Designing a minibinder for a transglycosylase SLT domain-containing protein

How can a helical binder grip a surface that mixes nonpolar side chains, opposite charges and glycine-rich loops offering mostly backbone? That is the problem posed by this site on a transglycosylase SLT domain-containing protein from Adhaeribacter pallidiroseus.

Target sequence, possibly one domain of the protein: MPGILTTIILPMLKTSYYTPTASSANKEKLDSIEREFGQTIRMVADLTKVPYELILTTIFLESAGNKNTVSGGGALGLMQITLPTALDALVRENVKKRLGAGEIELLRNVLGTRLNNILAVKGIGGLPAGPGFIKSDLLNHVEVNILMGAIYLGQLLDEQKEGSTYRLDKVIARYNMGYYAFNKGKSLVGTAAQLVAKLPKEPSAYIQKLVGVNGVLLHYA

Starting binder, 92 residues: MSKLEELYLYTVAMVDSVEQHEGFEEEKEKILKLLRKILEDFKKGKIDAKKFLKVLEEVKERIEKNPELKDVLLSKVLDAIFVAEEIIEEEQ

This is the structural model for those sequences.
Amino acid sequence: MPGILTTIILPMLKTSYYTPTASSANKEKLDSIEREFGQTIRMVADLTKVPYELILTTIFLESAGNKNTVSGGGALGLMQITLPTALDALVRENVKKRLGAGEIELLRNVLGTRLNNILAVKGIGGLPAGPGFIKSDLLNHVEVNILMGAIYLGQLLDEQKEGSTYRLDKVIARYNMGYYAFNKGKSLVGTAAQLVAKLPKEPSAYIQKLVGVNGVLLHYA
Amino acid sequence: MSKLEELYLYTVAMVDSVEQHEGFEEEKEKILKLLRKILEDFKKGKIDAKKFLKVLEEVKERIEKNPELKDVLLSKVLDAIFVAEEIIEEEQ
């Protein structure tokens, strides 16, 4: 029964940004997202083994539950994932042989034979046999959007694990800013508070909104 | 997964994204030629991270001059550059 609170969240609770306040508007929005998308989020969490609460709160941070959101930089839908990120994430899972039958079925229902183009990439030398994801896959199919965002979160969780503990501050910052921008400068070690002080405004705000004062993940602690 | 395989897969994702982008056909073809050269060298076993880095830097310069391509590709090309730099550092 060690859940997200004991294995992932507890390091975040030691941040110096605690002020004991709660946002009822944030909780109401999170409840609204759960009412509309909770079944899909649960299904994807079960398939990917990414915590339900992390997927839910990422949807809140990225789109506030608005599935039609499109940003500058081509981020699409509930999880604000881009086409190249979705393709890269799926190809990596395929090469690592980490795609289960349920994930494949979910993707097949939407992509049809185009899924075969992505699955053709099995390692060095493999190329997609045609187009991979198209925008409608991620905008018009919430199950695909949430799945691809969760797969990406799972990859970030694996990469930002410190011993038996996950650095959710680094996970959400990397989700927002990407690998290069996050690692630029090579000195992003330290506490969540130190990262907030060093990172640009937007990823710093993501950390604070997730695990800082009124952090949305703490509603589920 | 090795860093070489990561670099390969980033390059595959970039090629797919450029091929799907509508418009800018002349500039897309220049970028695709550079990226496909990396993929061909991988296929032939001609793996040279310093050479790949030079190619990726030229891709970066080209996409930075085009706002729509920049929006789609810049983050991924920067990720690839970073991995190529890590490979070079590990070889020294």
């Amino acid at each position: 029964m060690p859940g997200i609170l004991t294995t992932i969240i507890l390091p975040m609770l030691k941040t110096s940004y605690y002020t004991p306040t709660a946002s009822s508007a944030n909780k109401e929005k999170l409840d609204s997202i759960e009412r509309e998308f909770g079944q899909t989020i649960r299904m994807v969490a079960d398939l990917t083994k990414v915590p339900y609460e992390l997927i839910l709160t990422t949807i809140f941070l990225e789109s506030a539950g608005n599935k039609n959101t499109v940003s500058g930089g081509g981020a699409l839908g509930l999880m604000q994932i881009t086409l190249p990120t979705a393709l890269d994430a799926l190809v990596r899972e395929n090469v690592k042989k980490r795609l289960g039958a349920g994930e494949i079925e979910l993707l097949r229902n939407v992509l049809g034979t185009r899924l075969n183009n992505i699955l053709a990439v099995k390692g060095i030398g493999g190329l997609p046999a045609g187009p991979g994801f198209i925008k409608s896959d991620l905008l018009n199919h919430v199950e695909v959007n949430i799945l691809m965002g969760a797969i990406y979160l799972g990859q970030l969780l694996d990469e930002q694990k410190e011993g038996s503990t996950y650095r959710l501050d680094k996970v959400i910052a990397r989700y927002n800013m990407g690998y290069y921008a996050f690692n630029k400068g090579k000195s992003l070690v330290g506490t969540a508070a130190q990262l907030v002080a060093k990172l640009p405004k937007e990823p710093s705000a993501y950390i604070q909104k997730l695990v800082g004062v009124n952090g949305v993940l703490l509603h589920y602690a | 997964m090795s860093k070489l395989e990561e670099l390969y897969l980033y390059t595959v994702a970039m090629v797919d994204s450029v091929e799907q982008h509508e418009g800018f056909e002349e500039e897309k073809e220049k970028i695709l030629k550079l990226l496909r050269k990396i993929l061909e060298d991988f296929k032939k076993g001609k793996i040279d991270a310093k050479k790949f880095l030079k190619v990726l830097e030229e891709v970066k310069e080209r996409i930075e001059k085009n706002p729509e391509l920049k929006d789609v590709l810049l983050s991924k090309v920067l990720d690839a550059i970073f991995v190529a730099e890590e490979i070079i550092e590990e070889e020294q």

All structures and binding effects described here are computed predictions rather than measurements. Each candidate is made from the baseline, the best design so far, and compared with it. Substitutions always belong to the binder.

Candidate 1. Problem: What do M1→Y, Y8→D and V83→I do? Solution: Computed binding goes down sharply, and no reliable complex emerges. In the baseline, binder Y8 lies along target loop G123–G126 and hydrogen-bonds to its backbone, while binder M1 touches target R92, V95 and K96. A short, charged aspartate probably cannot cover that loop, though the other substitutions may contribute.

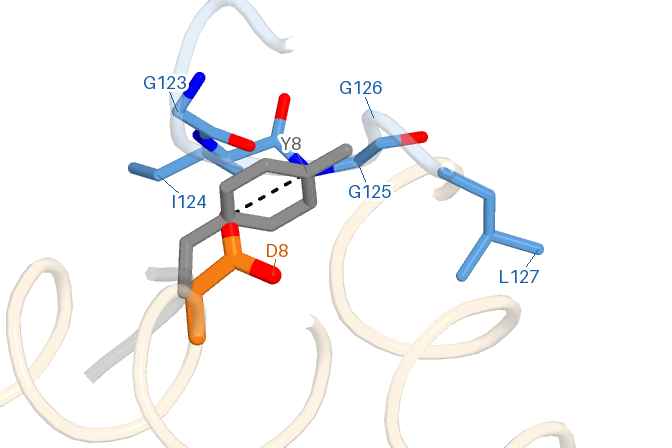
Y8→D beside target G123–L127, with the old side chain gray, the new one orange and target residues blue. In every panel, a dashed line is a polar contact in that particular model; only those that persist from model to model count as bonds in the text.

Candidate 2. Problem: How does L9→I fare alone? Solution: Predicted affinity rises, making this the baseline. In the binder's first helix, leucine contacts target V91, R92 and V95, whereas isoleucine trades V95 for D88. Branching nearer the backbone may fit this target helix better.

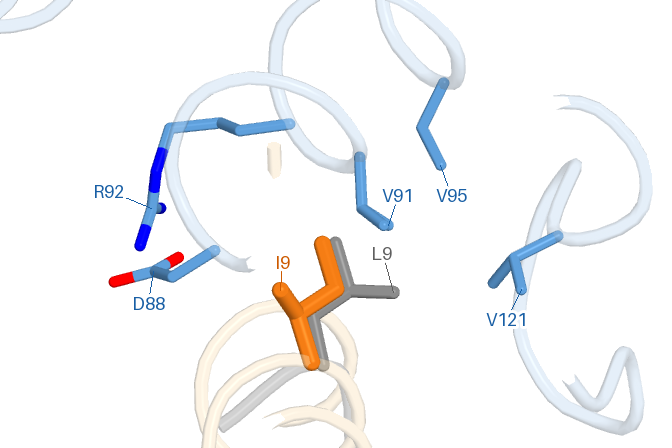
L9→I among target D88, V91, R92 and V95.

Candidate 3. Problem: What follows from E6→D, A13→Y and S17→V? Solution: They are predicted to weaken binding greatly, leaving no dependable bound structure. Binder A13 sits against target P84, L87 and D88, where a tyrosine may simply have no room.

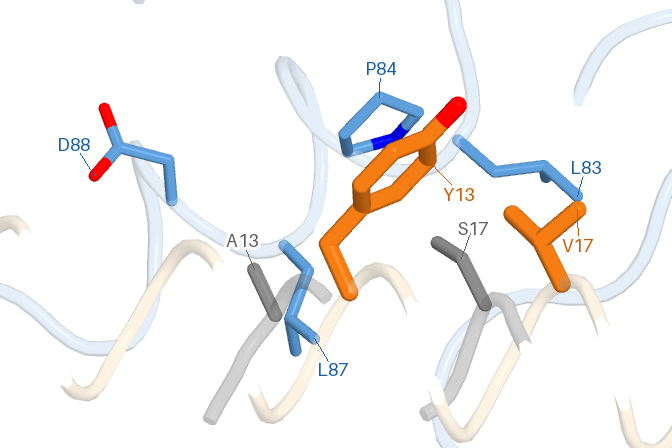
A13→Y and S17→V near target L83, P84, L87 and D88.

Candidate 4. Problem: What about A13→E, D71→Y and L78→I? Solution: Predicted affinity falls steeply, and the binder's placement becomes uncertain. Glutamate at 13 would bring negative charge close to target D88, a plausible cause. The other substitutions also alter residues that touch target G72 and Y180.

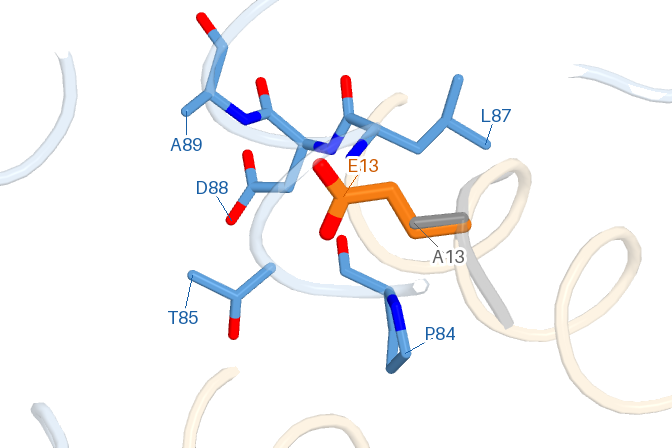
A13→E overlaid on the earlier design's pose, near target P84, L87 and D88.

Candidate 5. Problem: How do Y10→F, S17→Y and K44→N compare? Solution: Computed binding goes up greatly, and all three are carried forward. Binder Y17 reaches target L83 as well as P84, and binder V72 and L73 now meet P84 too. Position 10 still touches target D88, while 44 makes no lasting contact. Broader nonpolar packing around 17 is the likeliest explanation, although this candidate does not isolate it.

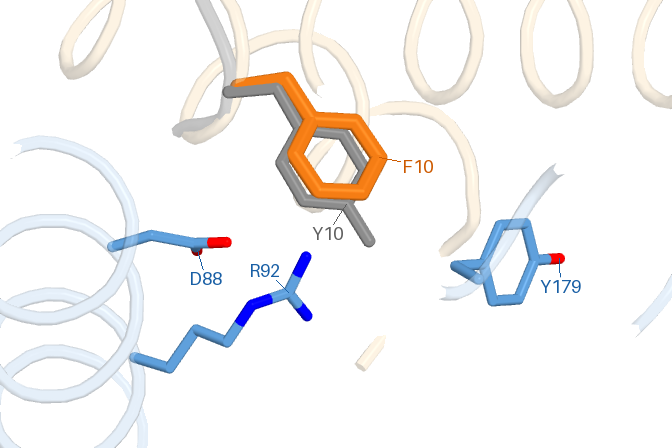
Y10→F with target D88, R92 and Y179.

Candidate 6. Problem: What is the effect of E6→D, E29→K and F42→L? Solution: The set is predicted to strengthen binding and becomes the baseline. Binder E6 lies near the like-charged target E159, whereas D6 forms a salt bridge with target R92. Position 29 stays off the interface, and 42 loosens against target I124. Exchanging repulsion for attraction may explain the gain.

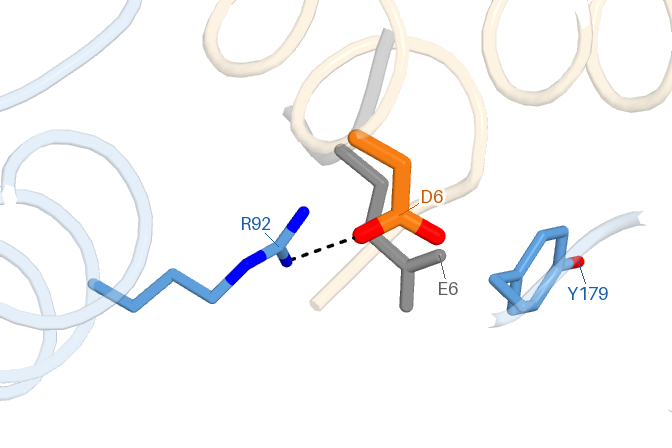
E6→D with target R92 and Y179.

Candidate 7. Problem: What happens with Y8→Q, I9→K and F82→W? Solution: Together they are expected to hurt badly. Binder Q8 keeps its hydrogen bond to target G126 but loses that to G125. The lysine sits against target R92, a likely repulsion, and the tryptophan gives up target Y179 and N183. Binder M1 also disengages.

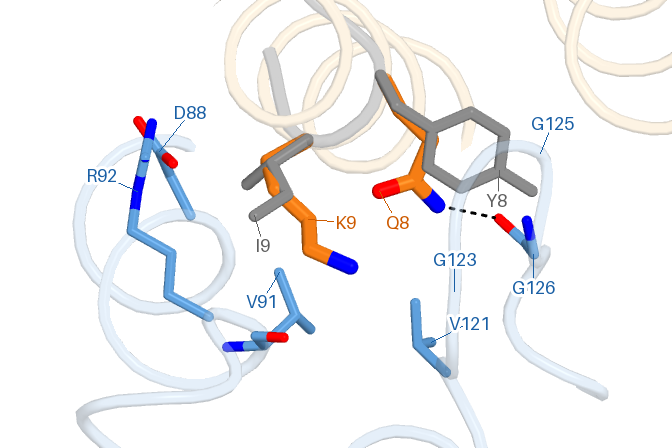
Y8→Q and I9→K near target V91, R92, G125 and G126.

Candidate 8. Problem: Where do A13→N, R36→E and L78→D lead? Solution: Computed binding goes down steeply, without a credible bound arrangement. Asparagine may crowd target P84, and aspartate replaces a nonpolar partner of target Y180 with a charge. Binder R36 has no stable contact to lose.

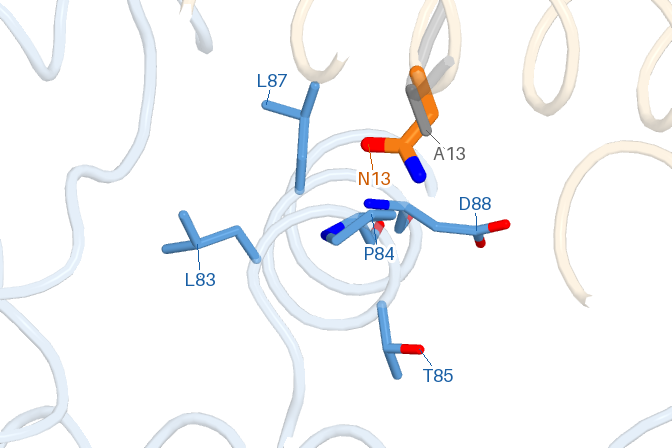
A13→N overlaid on the earlier design's pose, near target P84, L87 and D88.

Candidate 9. Problem: How do I9→A, D71→E and V72→Y perform? Solution: Predicted affinity falls. Alanine retains target D88 but no longer reaches V91 or R92, and position 72 moves from target P84 to G74. New contacts, including binder E71 against target G72 and G73, apparently fail to compensate.

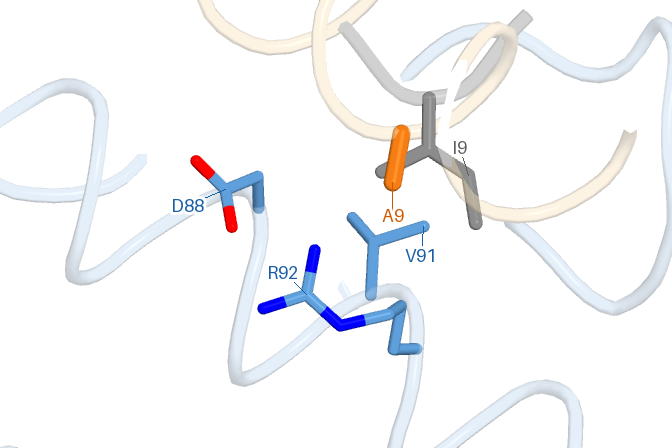
I9→A facing target D88, V91 and R92.

Candidate 10. Problem: What does reverting L42→F do? Solution: It is predicted to be neutral, so L42 stays. The ring restores packing against target I124, while binder F82 loses target K184. This suggests that F42→L contributes little to the gain in candidate 6.

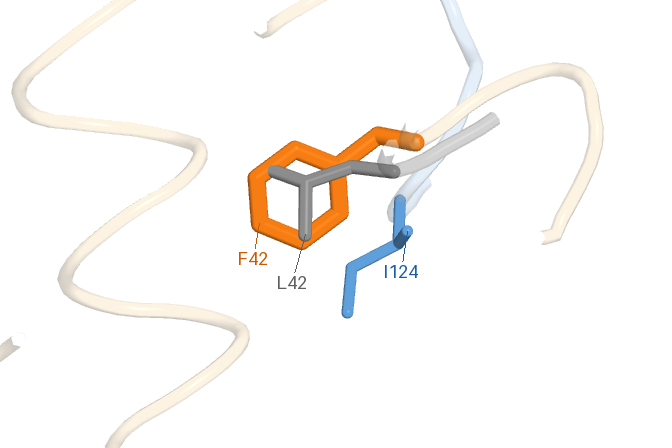
L42→F next to target I124.

Candidate 11. Problem: What comes of Y17→F, L42→M and D79→I? Solution: The combination is predicted to be strongly deleterious. Binder F17 keeps target L83 and P84, and binder M42 meets target I124. Isoleucine at 79, however, cannot reproduce aspartate's hydrogen bond to the backbone of target Y180, and binder F82 and E86 both lose target Y179. The damage probably centres on this patch.

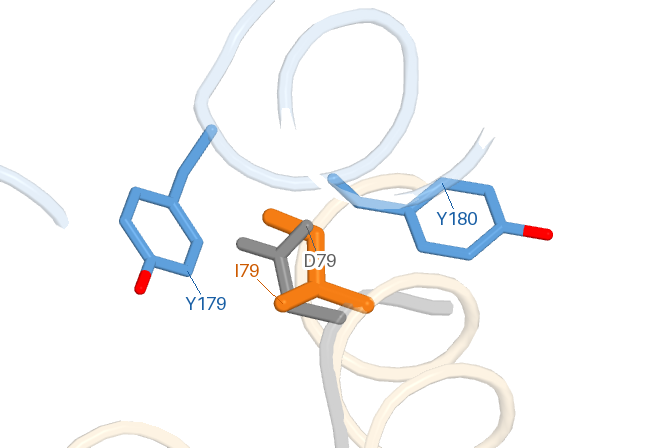
D79→I beside target Y179 and Y180.

Candidate 12. Problem: How does the binder respond to Y8→V, I9→Q and F82→M? Solution: Predicted affinity falls sharply. Valine lacks tyrosine's reach and hydroxyl, and the hydrogen bonds to target G125 and G126 disappear. Glutamine keeps isoleucine's neighbours but is more polar, and methionine loses target N183. Any of these could contribute.

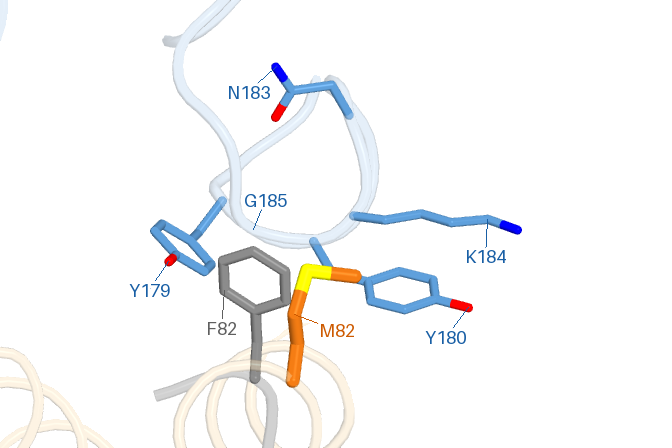
F82→M among target Y179, Y180, N183 and K184.

Candidate 13. Problem: What does Y17→N do by itself? Solution: It is predicted to weaken binding greatly. Asparagine still touches target L83 and P84, but binder V72 loses its hold on that proline. This isolates position 17 as important, probably because a ring covers these nonpolar residues better than a small amide.

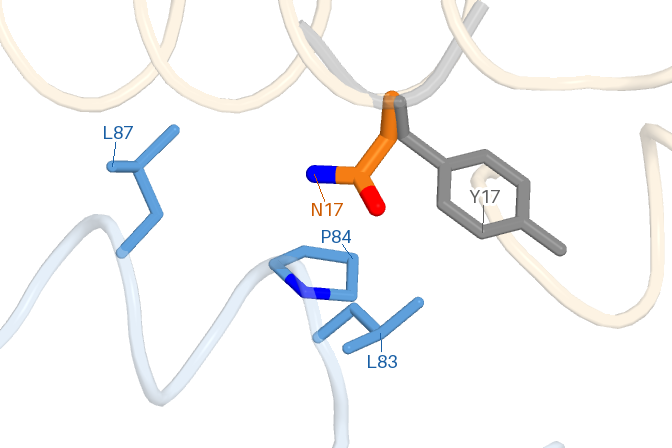
Y17→N with target L83, P84 and L87.

Candidate 14. Problem: What results from D6→Q, Y8→I and V12→R? Solution: Computed binding goes down drastically, and the complex cannot be modelled with confidence. The substitutions remove the charge that pairs with target R92 and the tyrosine that bonds to target G125 and G126. They also put a long cation where valine meets target P128. Their effects cannot be separated.

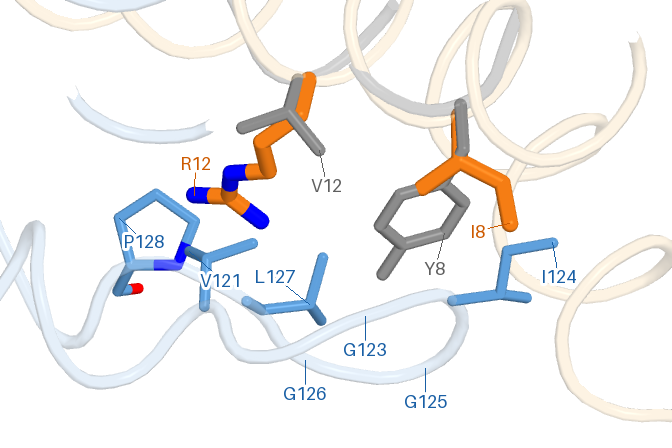
Y8→I and V12→R overlaid on the earlier design's pose, along target G123–P128.

Candidate 15. Problem: How do L4→F, F10→W and V12→I fare? Solution: Predicted affinity holds about level, and the baseline stands. Binder W10 adds a hydrogen bond to target D88, and binder I12 reaches target V121, but binder L39 loses target L127. Position 4 still only grazes target I124. Gains and losses may cancel.

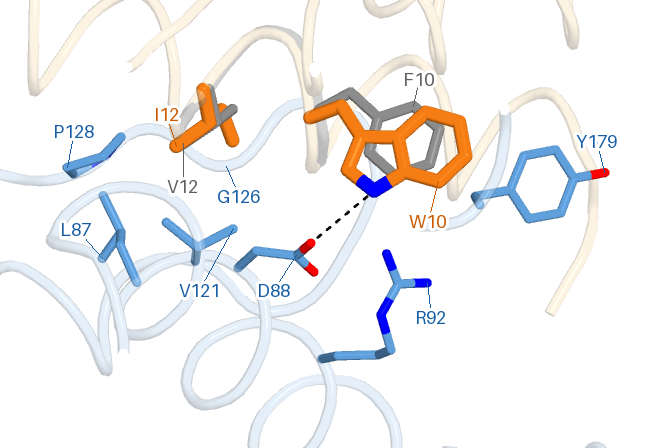
V12→I and F10→W near target D88, V121, P128 and Y179.

Candidate 16. Problem: What is the effect of L73→I? Solution: Computed binding is essentially unchanged, so leucine remains. Isoleucine rests more firmly against target P84, but that closer contact brings no evident benefit.

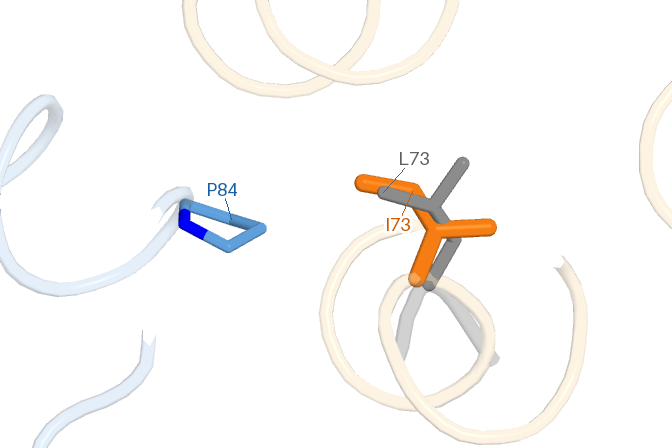
L73→I beside target P84.

Candidate 17. Problem: What if L39→I and F82→L accompany L73→I? Solution: The trio is predicted to be neutral and is not kept. Binder I39 preserves contact with target L127, and binder L82 holds target Y179, Y180 and N183, though not K184. Binder Y8 gains contacts with target V121 and G123, which could mask a small cost.

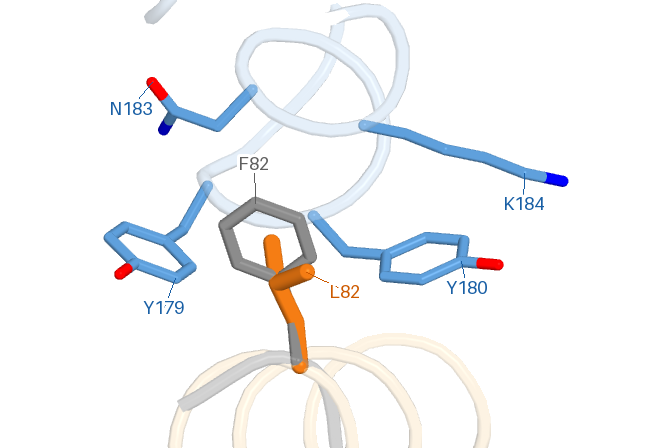
F82→L among target Y179, Y180, N183 and K184.

The best design is candidate 6, whose predicted binding is far stronger than the starting binder's. It carries E6→D, L9→I, Y10→F, S17→Y, E29→K, F42→L and K44→N.

Final sequence: MSKLEDLYIFTVAMVDYVEQHEGFEEEKKKILKLLRKILEDLKNGKIDAKKFLKVLEEVKERIEKNPELKDVLLSKVLDAIFVAEEIIEEEQ

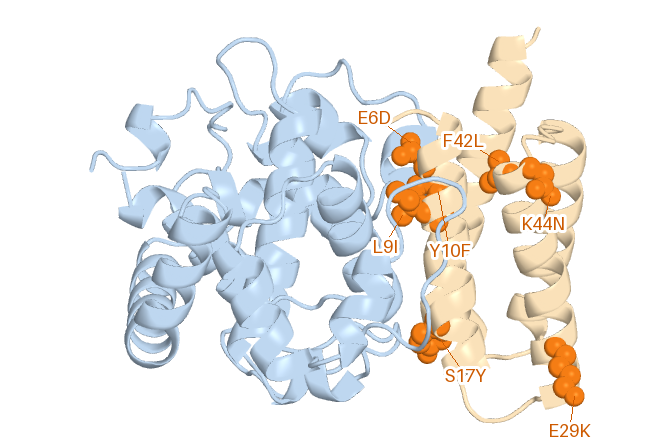
The final complex, with the target pale blue, the binder pale orange and side chains that differ from the start as orange spheres.

What does this target want from a binder? The predictions favor an interface carried by the binder's first and fourth helices. Single substitutions give the clearest support to tyrosine at 17, over target L83 and P84, and isoleucine at 9, against target D88, V91 and R92. Combined substitutions suggest keeping tyrosine at 8 for the glycine-rich loop, aspartate at 6 for target R92, a nonpolar residue at 12 for target P128 and a small alanine at 13.

On the fourth helix, the models favor nonpolar side chains at 78 and 82, with binder D79 and E86 supplying hydrogen bonds, all around target Y179 and Y180. Binder positions 42 and 73 tolerate similar nonpolar replacements. The predictions argue against a small polar residue at 17. Less certainly, because those substitutions come in groups, they also disfavor bulk or charge at 13, charges at 9, 12 or 78, and losing the hydrogen-bonding side chains at 8 and 79.